The target is a flavodoxin-like domain-containing protein from Candidatus Gottesmanbacteria.

Target sequence: MNILIVYATNSGTTMTTAQTVADKLTKAGHSVTMKEARDTTIENFSAPHAILMGSPSWDFEGHEGMPHEDFLPLMEKLKTVTVEGKPFVIFGLGDSSYKHFCGAVDHLEELVKTMKGKLIVPSLRIDKFYSDQTGNMDKINSWADSVVVALKG

Starting minibinder sequence: DEELERELYEEARRIYYEKGVEALAAYLASLSRREIQALYRGLRKYGPSDPPFQAAVYMIFREVLHIY

Every structure and outcome described here is predicted, and none rests on a binding measurement.

The first mutant carries serine in place of binder Arg62, a helix 4 residue that hydrogen-bonds to the backbone of target Ser11 and lies against Tyr130. Its predicted affinity is lower than that of the template, meaning the best design so far. No reliable pose emerges, and serine is probably too short to reach both partners.

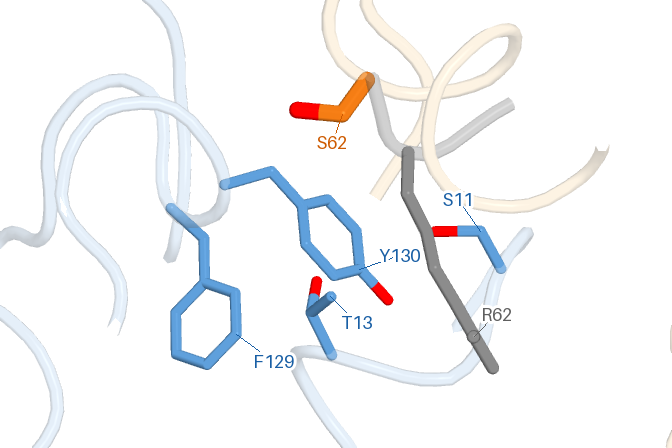
Serine in place of Arg62 near target Ser11 and Tyr130, with the old side chain gray, the new one orange and target residues blue. Throughout, dashed lines are the polar contacts of just the one model drawn; the discussion ignores those that don't recur across predictions.

The next mutant has glutamine in place of Glu5, leucine in place of Tyr58 and glycine in place of His66. Glu5, in helix 1, makes no lasting contact; Tyr58, in helix 4, rests on target Ser11; and His66, in the terminal loop, meets target Asp95 and Lys128. The mutant is expected to bind more tightly and becomes the template. Leu58 keeps the Ser11 contact, Gly66 only grazes Asp95, and Gln5 stays clear. Binder Arg33 gains a salt bridge to target Glu64, Tyr40 hydrogen-bonds to His68, and Arg44 trades Glu36 for Glu69. Smaller side chains may let the binder settle differently, though no single replacement can be credited.

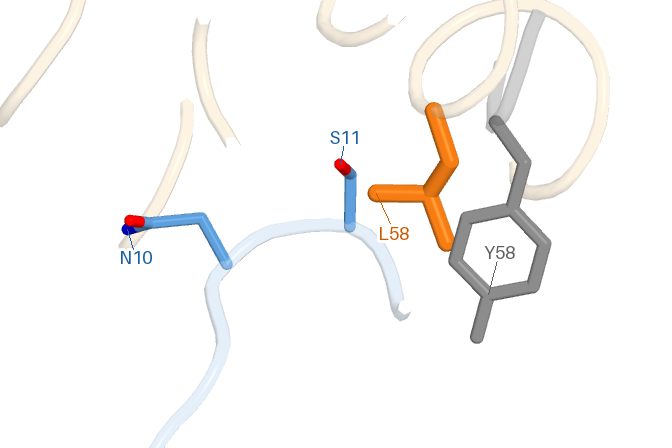
Leucine in place of Tyr58, with target Asn10 and Ser11.

Glutamine in place of Leu65 is then paired with proline in place of Tyr68. The backbone of Leu65 hydrogen-bonds to target Tyr98. Tyr68 ends the binder: its backbone bonds to the target segment from Thr9 to Thr14, while its side chain sits among Thr13, Leu93, Gly94, Lys128, Phe129 and Tyr130 and bonds to the Phe129 backbone. Predicted binding is much poorer, with no dependable pose. Proline lacks both the aromatic ring and a backbone NH, making it the likelier cause.

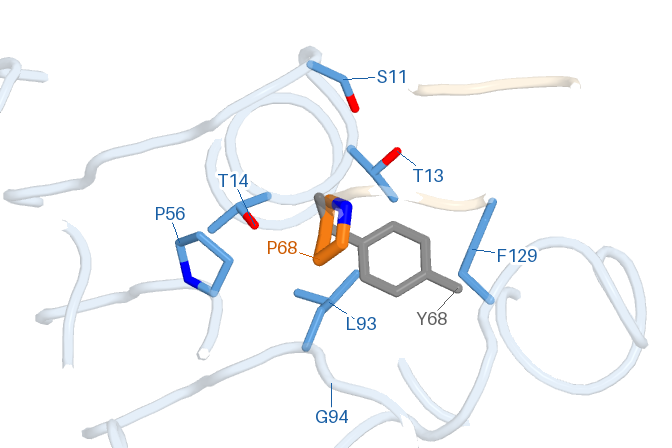
Proline in place of Tyr68, with target Thr13, Thr14, Leu93 and Phe129.

Another mutant places methionine at Arg33, lysine at Ile36 and aspartate at Glu63. In helix 3, Arg33 lies along target Trp58, Asp59 and Tyr98 and pairs with Glu64, and Ile36 also rests on Trp58. Glu63, in helix 4, touches target Tyr130. Computed affinity falls far below the template's, and the pose is uncertain. Losing a salt bridge and putting a charge at a hydrophobic contact could both contribute.

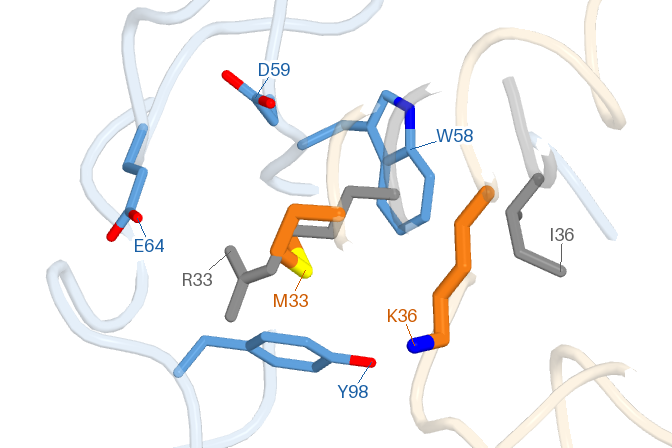
Methionine in place of Arg33 and lysine in place of Ile36, with target Trp58, Asp59, Glu64 and Tyr98.

Leucine in place of Glu63 changes only that neighbor of target Tyr130. The binder is predicted to be tighter, and the replacement is carried forward. Leu63 touches the same residue, so the gain plausibly comes from a nonpolar side chain suiting an aromatic ring better than a carboxylate does.

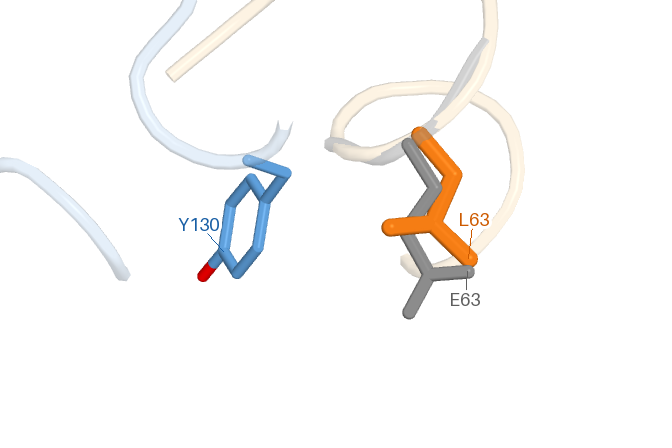
Leucine in place of Glu63, with target Tyr130.

Leucine in place of Phe61 comes with tryptophan in place of Tyr68. Phe61, in helix 4, only brushes target Asn10 and Ser11, whereas Tyr68 occupies the pocket by Leu93 and Phe129. The mutant shows much poorer predicted binding and cannot be placed reliably. Tryptophan is bulkier and lacks the hydroxyl, so it may fit badly, although Leu61 could share responsibility.

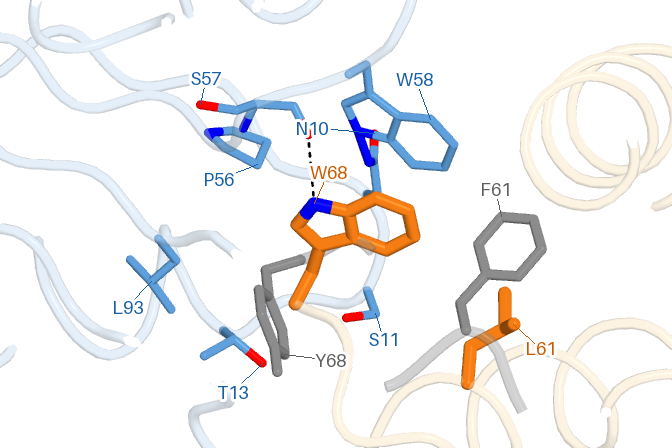
Tryptophan in place of Tyr68 and leucine in place of Phe61, with target Asn10, Ser11, Thr13 and Leu93.

The following mutant has leucine in place of Ile36, serine in place of Gln37 and methionine in place of Ile67. Ile36 contacts target Trp58, and Gln37 lies on Phe60 and bonds to the Glu61 backbone. Ile67, in the terminal loop, touches target Asn10 and Trp58 and bonds through its backbone to Ser11. Predicted affinity drops sharply. Leu36 and Met67 keep their partners, but Ser37 bonds to Glu69 instead, and in a shifted pose binder Arg33 leaves Asp59, Glu64 and Tyr98. The exact shapes of these side chains seem to help seat the binder.

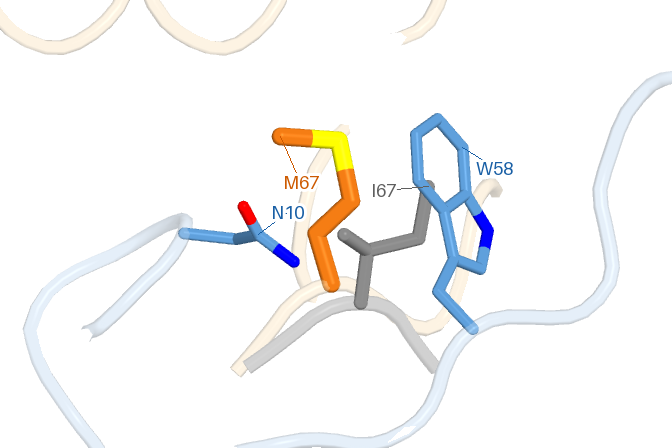
Methionine in place of Ile67, with target Asn10 and Trp58.

Tyrosine in place of Arg41, alanine in place of Arg44 and threonine in place of Ile67 are tried together. Both arginines, in helix 3, form salt bridges to target Glu69. Arg44 also reaches Asp70, though it lies near the like-charged Arg38, and Ile67 rests on target Asn10 and Trp58. The mutant is expected to be far looser and has no convincing pose. It probably suffers from leaving an acidic patch unpaired and giving Trp58 a smaller, more polar neighbor.

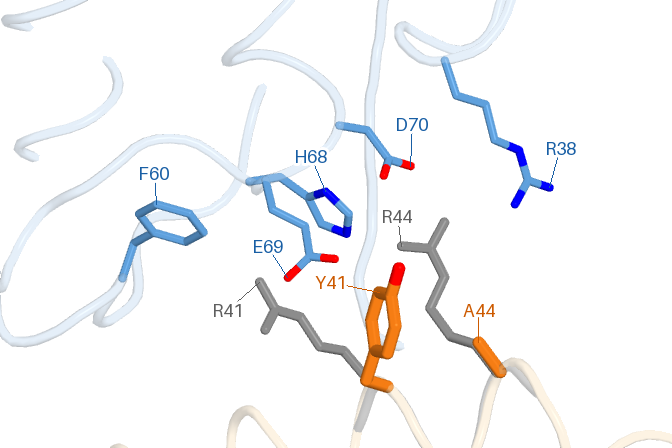
Tyrosine in place of Arg41 and alanine in place of Arg44, laid onto the template's pose, with target Arg38, Glu69 and Asp70.

Phenylalanine in place of Arg62 and tyrosine in place of Leu65 both alter helix 4, where Arg62 engages target Ser11 and Tyr130 and the Leu65 backbone bonds to Tyr98. Modelled binding is much poorer, without a trustworthy pose. Like serine, phenylalanine may be unable to reproduce the arginine's long-reaching hydrogen bond; the part played by Tyr65 is unresolved.

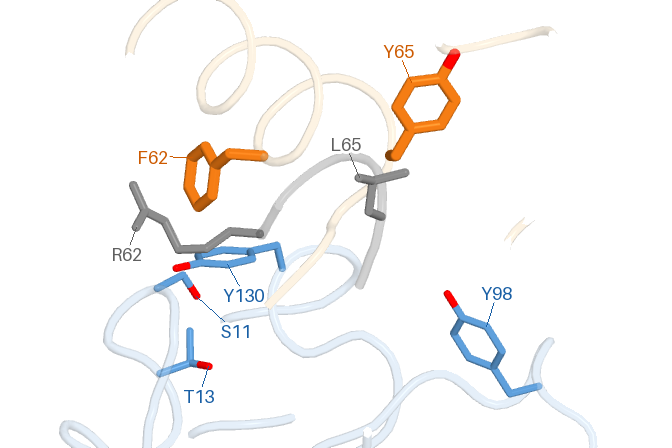
Phenylalanine in place of Arg62 and tyrosine in place of Leu65, with target Ser11, Tyr98 and Tyr130.

Arginine in place of Leu4 and lysine in place of Ala29 change positions in helices 1 and 2 that make no persistent contact with the target. Predicted affinity is higher, and both replacements enter the template. Neither new residue forms a lasting contact, so the interface does not explain the gain. Added positive charge might suit the target's acidic surface at a distance.

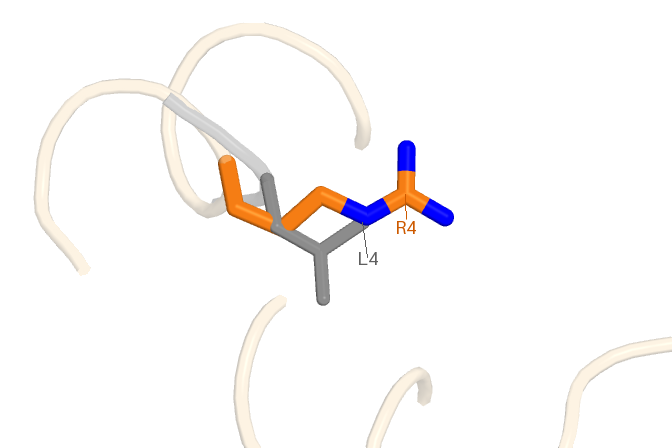
Arginine in place of Leu4, with no target residue near enough to draw.

A further mutant has glycine in place of Arg33, glutamate in place of Gln37 and glutamine in place of Leu58. The old residues respectively pair with target Glu64 beside Trp58, engage Phe60 and Glu61, and cover Ser11. The binder is predicted to be far looser, and its placement is unclear. Glycine removes the arginine's side-chain contacts and may weaken the helix, while Glu37 would bring negative charge to an already acidic loop.

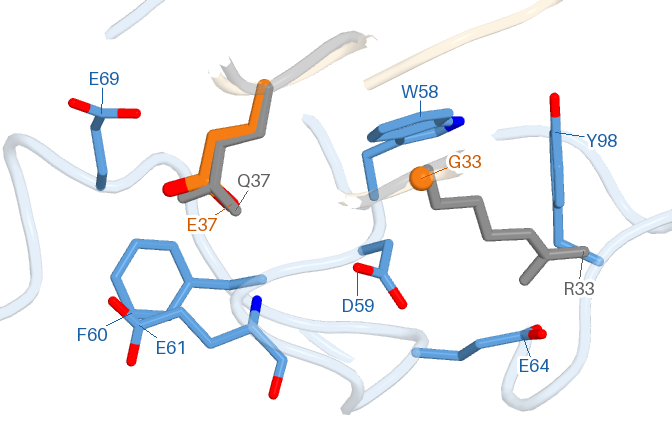
Glutamate in place of Gln37 and glycine in place of Arg33, laid onto the template's pose, with target Trp58, Phe60, Glu61 and Glu64.

Tyrosine in place of Arg33 is combined with arginine in place of Tyr40. Arg33 supplies the salt bridge to target Glu64, and Tyr40, also in helix 3, lies against target Asn10 and His68, hydrogen-bonding to His68 and the Thr9 backbone. The mutant shows much poorer computed binding and no credible pose. The exchange preserves overall charge, which suggests that the location of the charge and the ring matters.

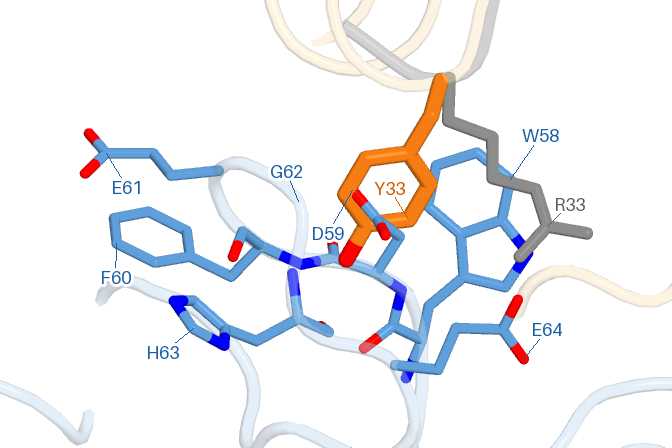
Tyrosine in place of Arg33, laid onto the template's pose, with target Trp58, Asp59 and Glu64.

Asparagine in place of Tyr40 and glutamine in place of Tyr68 alter the residue between target Asn10 and His68 and the one in the Leu93 pocket. Predicted affinity is far lower, and no pose is secure. Amides can hydrogen-bond, but probably cannot match the reach and flat surface of these tyrosines.

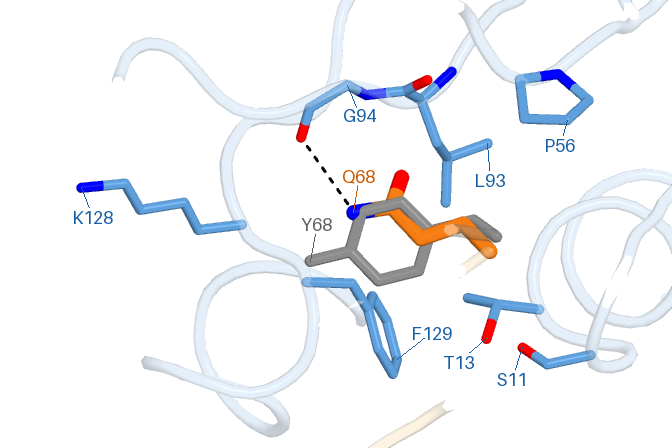
Glutamine in place of Tyr68, with target Thr13, Leu93, Lys128 and Phe129.

Lysine in place of Arg44 accompanies tyrosine in place of Phe61. Arg44 pairs with target Glu69 and Asp70, and Phe61 skims Asn10 and Ser11. The mutant is expected to bind far more loosely. The pose moves: Lys44 merely grazes target Glu36, Tyr61 settles on Ser11, and binder Arg33 loses Glu64 and Tyr98. Lysine may bridge neighboring carboxylates less well than arginine, or the added hydroxyl may displace the binder.

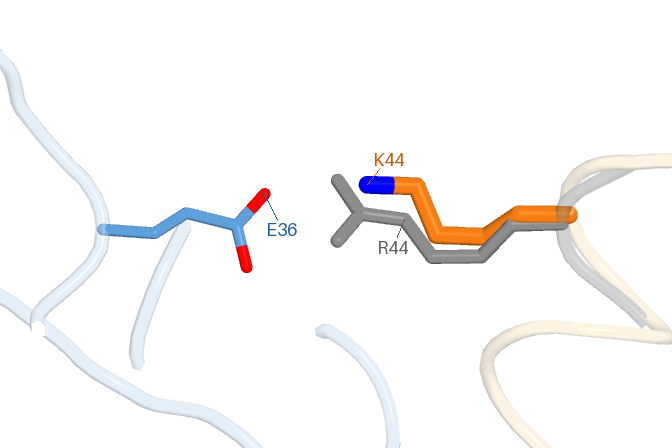
Lysine in place of Arg44, with the old binder laid onto the new pose and target Glu36 drawn.

Lysine in place of Arg33 and methionine in place of Phe61 change the partner of target Glu64 and the light contact with Asn10 and Ser11. Predicted binding is poorer. Yet Lys33 keeps all the arginine's partners, Met61 rests on Asn10, and binder Arg41 gains a salt bridge to target Glu61. The contacts do not account for the decline, though it is smaller than in the mutants with an uncharged residue at position 33.

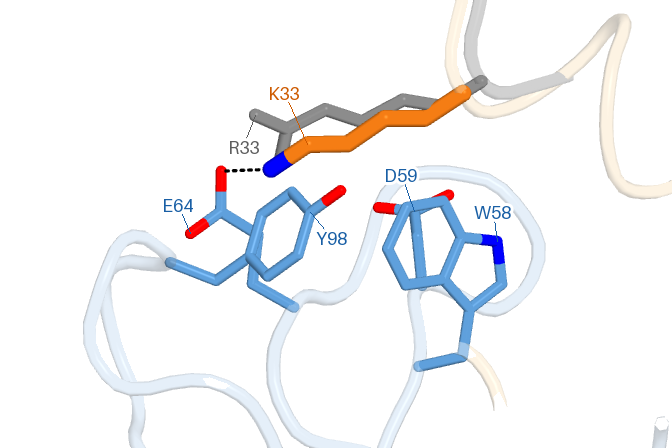
Lysine in place of Arg33, with target Trp58, Asp59, Glu64 and Tyr98.

Glutamate in place of Arg41 reverses the charge of a residue paired with target Glu69. Modelled affinity is far below the template's. Glu41 finds a salt bridge with target Arg38, but the pose shifts and binder Arg33 parts from Asp59, Glu64 and Tyr98. Repulsion from Glu69 probably drives the move, and the new ion pair does not compensate.

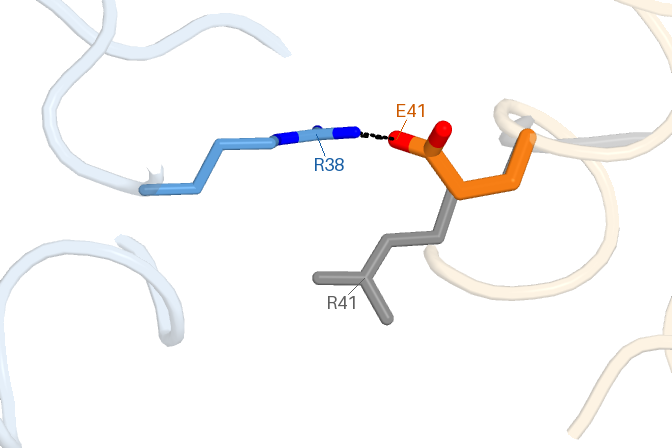
Glutamate in place of Arg41, with the old binder laid onto the new pose and target Arg38 drawn.

Valine in place of Arg34, valine in place of Phe61 and leucine in place of Tyr68 make up another mutant. Arg34, in helix 3, just reaches target Glu61, Phe61 brushes Asn10 and Ser11, and Tyr68 fills its pocket. The binder is predicted to be much looser, with no reliable pose. Leucine cannot make the side-chain bond to target Phe129, and the valines may also weaken their helices.

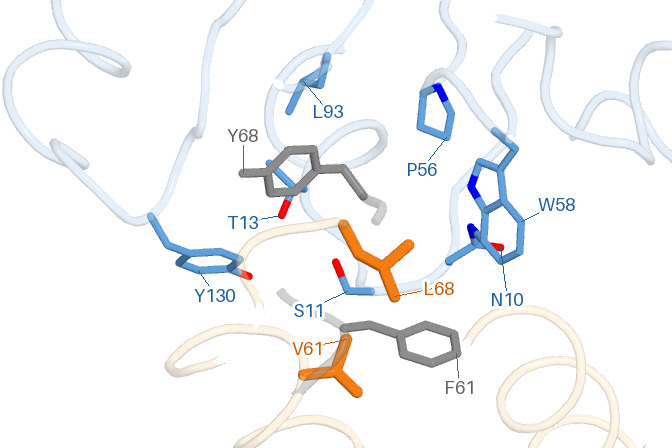
Leucine in place of Tyr68 and valine in place of Phe61, with target Asn10, Ser11, Leu93 and Tyr130.

Methionine in place of Arg33 is also tried with glutamate in place of Tyr68, changing the contacts at target Glu64 and in the Leu93 pocket. The mutant shows much poorer predicted binding, and its pose is undetermined. Methionine cannot form the salt bridge, and a side-chain carboxylate is probably ill suited to a pocket that held an aromatic ring.

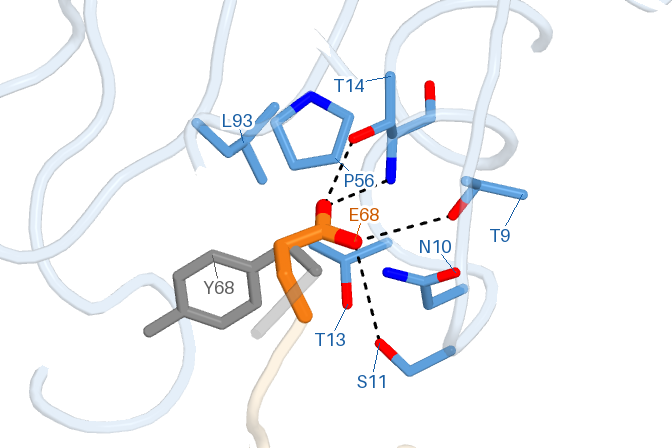
Glutamate in place of Tyr68, with target Thr9, Thr13, Thr14 and Leu93.

The best design overall carries Arg4, Gln5, Lys29, Leu58, Leu63 and Gly66. It is predicted to bind far better than the starting design, and its interface is modelled with confidence.

Final sequence: DEERQRELYEEARRIYYEKGVEALAAYLKSLSRREIQALYRGLRKYGPSDPPFQAAVLMIFRLVLGIY

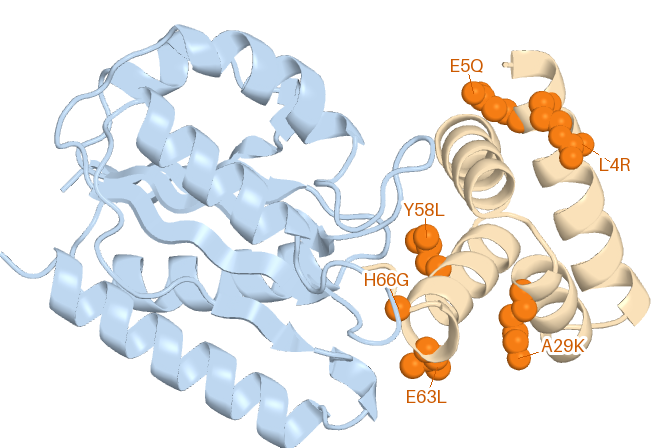
The final complex, with the target pale blue, the binder pale orange and side chains that differ from the start as orange spheres.

The predictions favor a binder anchored at its C-terminus and along helix 3. Tyr68 sets its backbone against the target's Thr9 to Thr14 segment and its ring beside Leu93 and Phe129. Every mutant replacing it fares far worse, although each carries other changes too. In helix 3, arginines at 33, 41 and 44 meet the target's Glu64, Glu69 and Asp70, while Tyr40 and Gln37 combine packing with hydrogen bonds.

Between these anchors, the models prefer isoleucines at 36 and 67 against target Trp58, arginine at 62 to reach the Ser11 backbone, and a nonpolar residue at 63 against Tyr130. Leucine at 58 and glycine at 66 are favored as part of a combined change. The clearest things to avoid are an acid at 41 and a short side chain at 62. Even conservative replacements at the interface call for caution, since mutants containing them are predicted to lose affinity, often as the pose shifts and Arg33 leaves Glu64.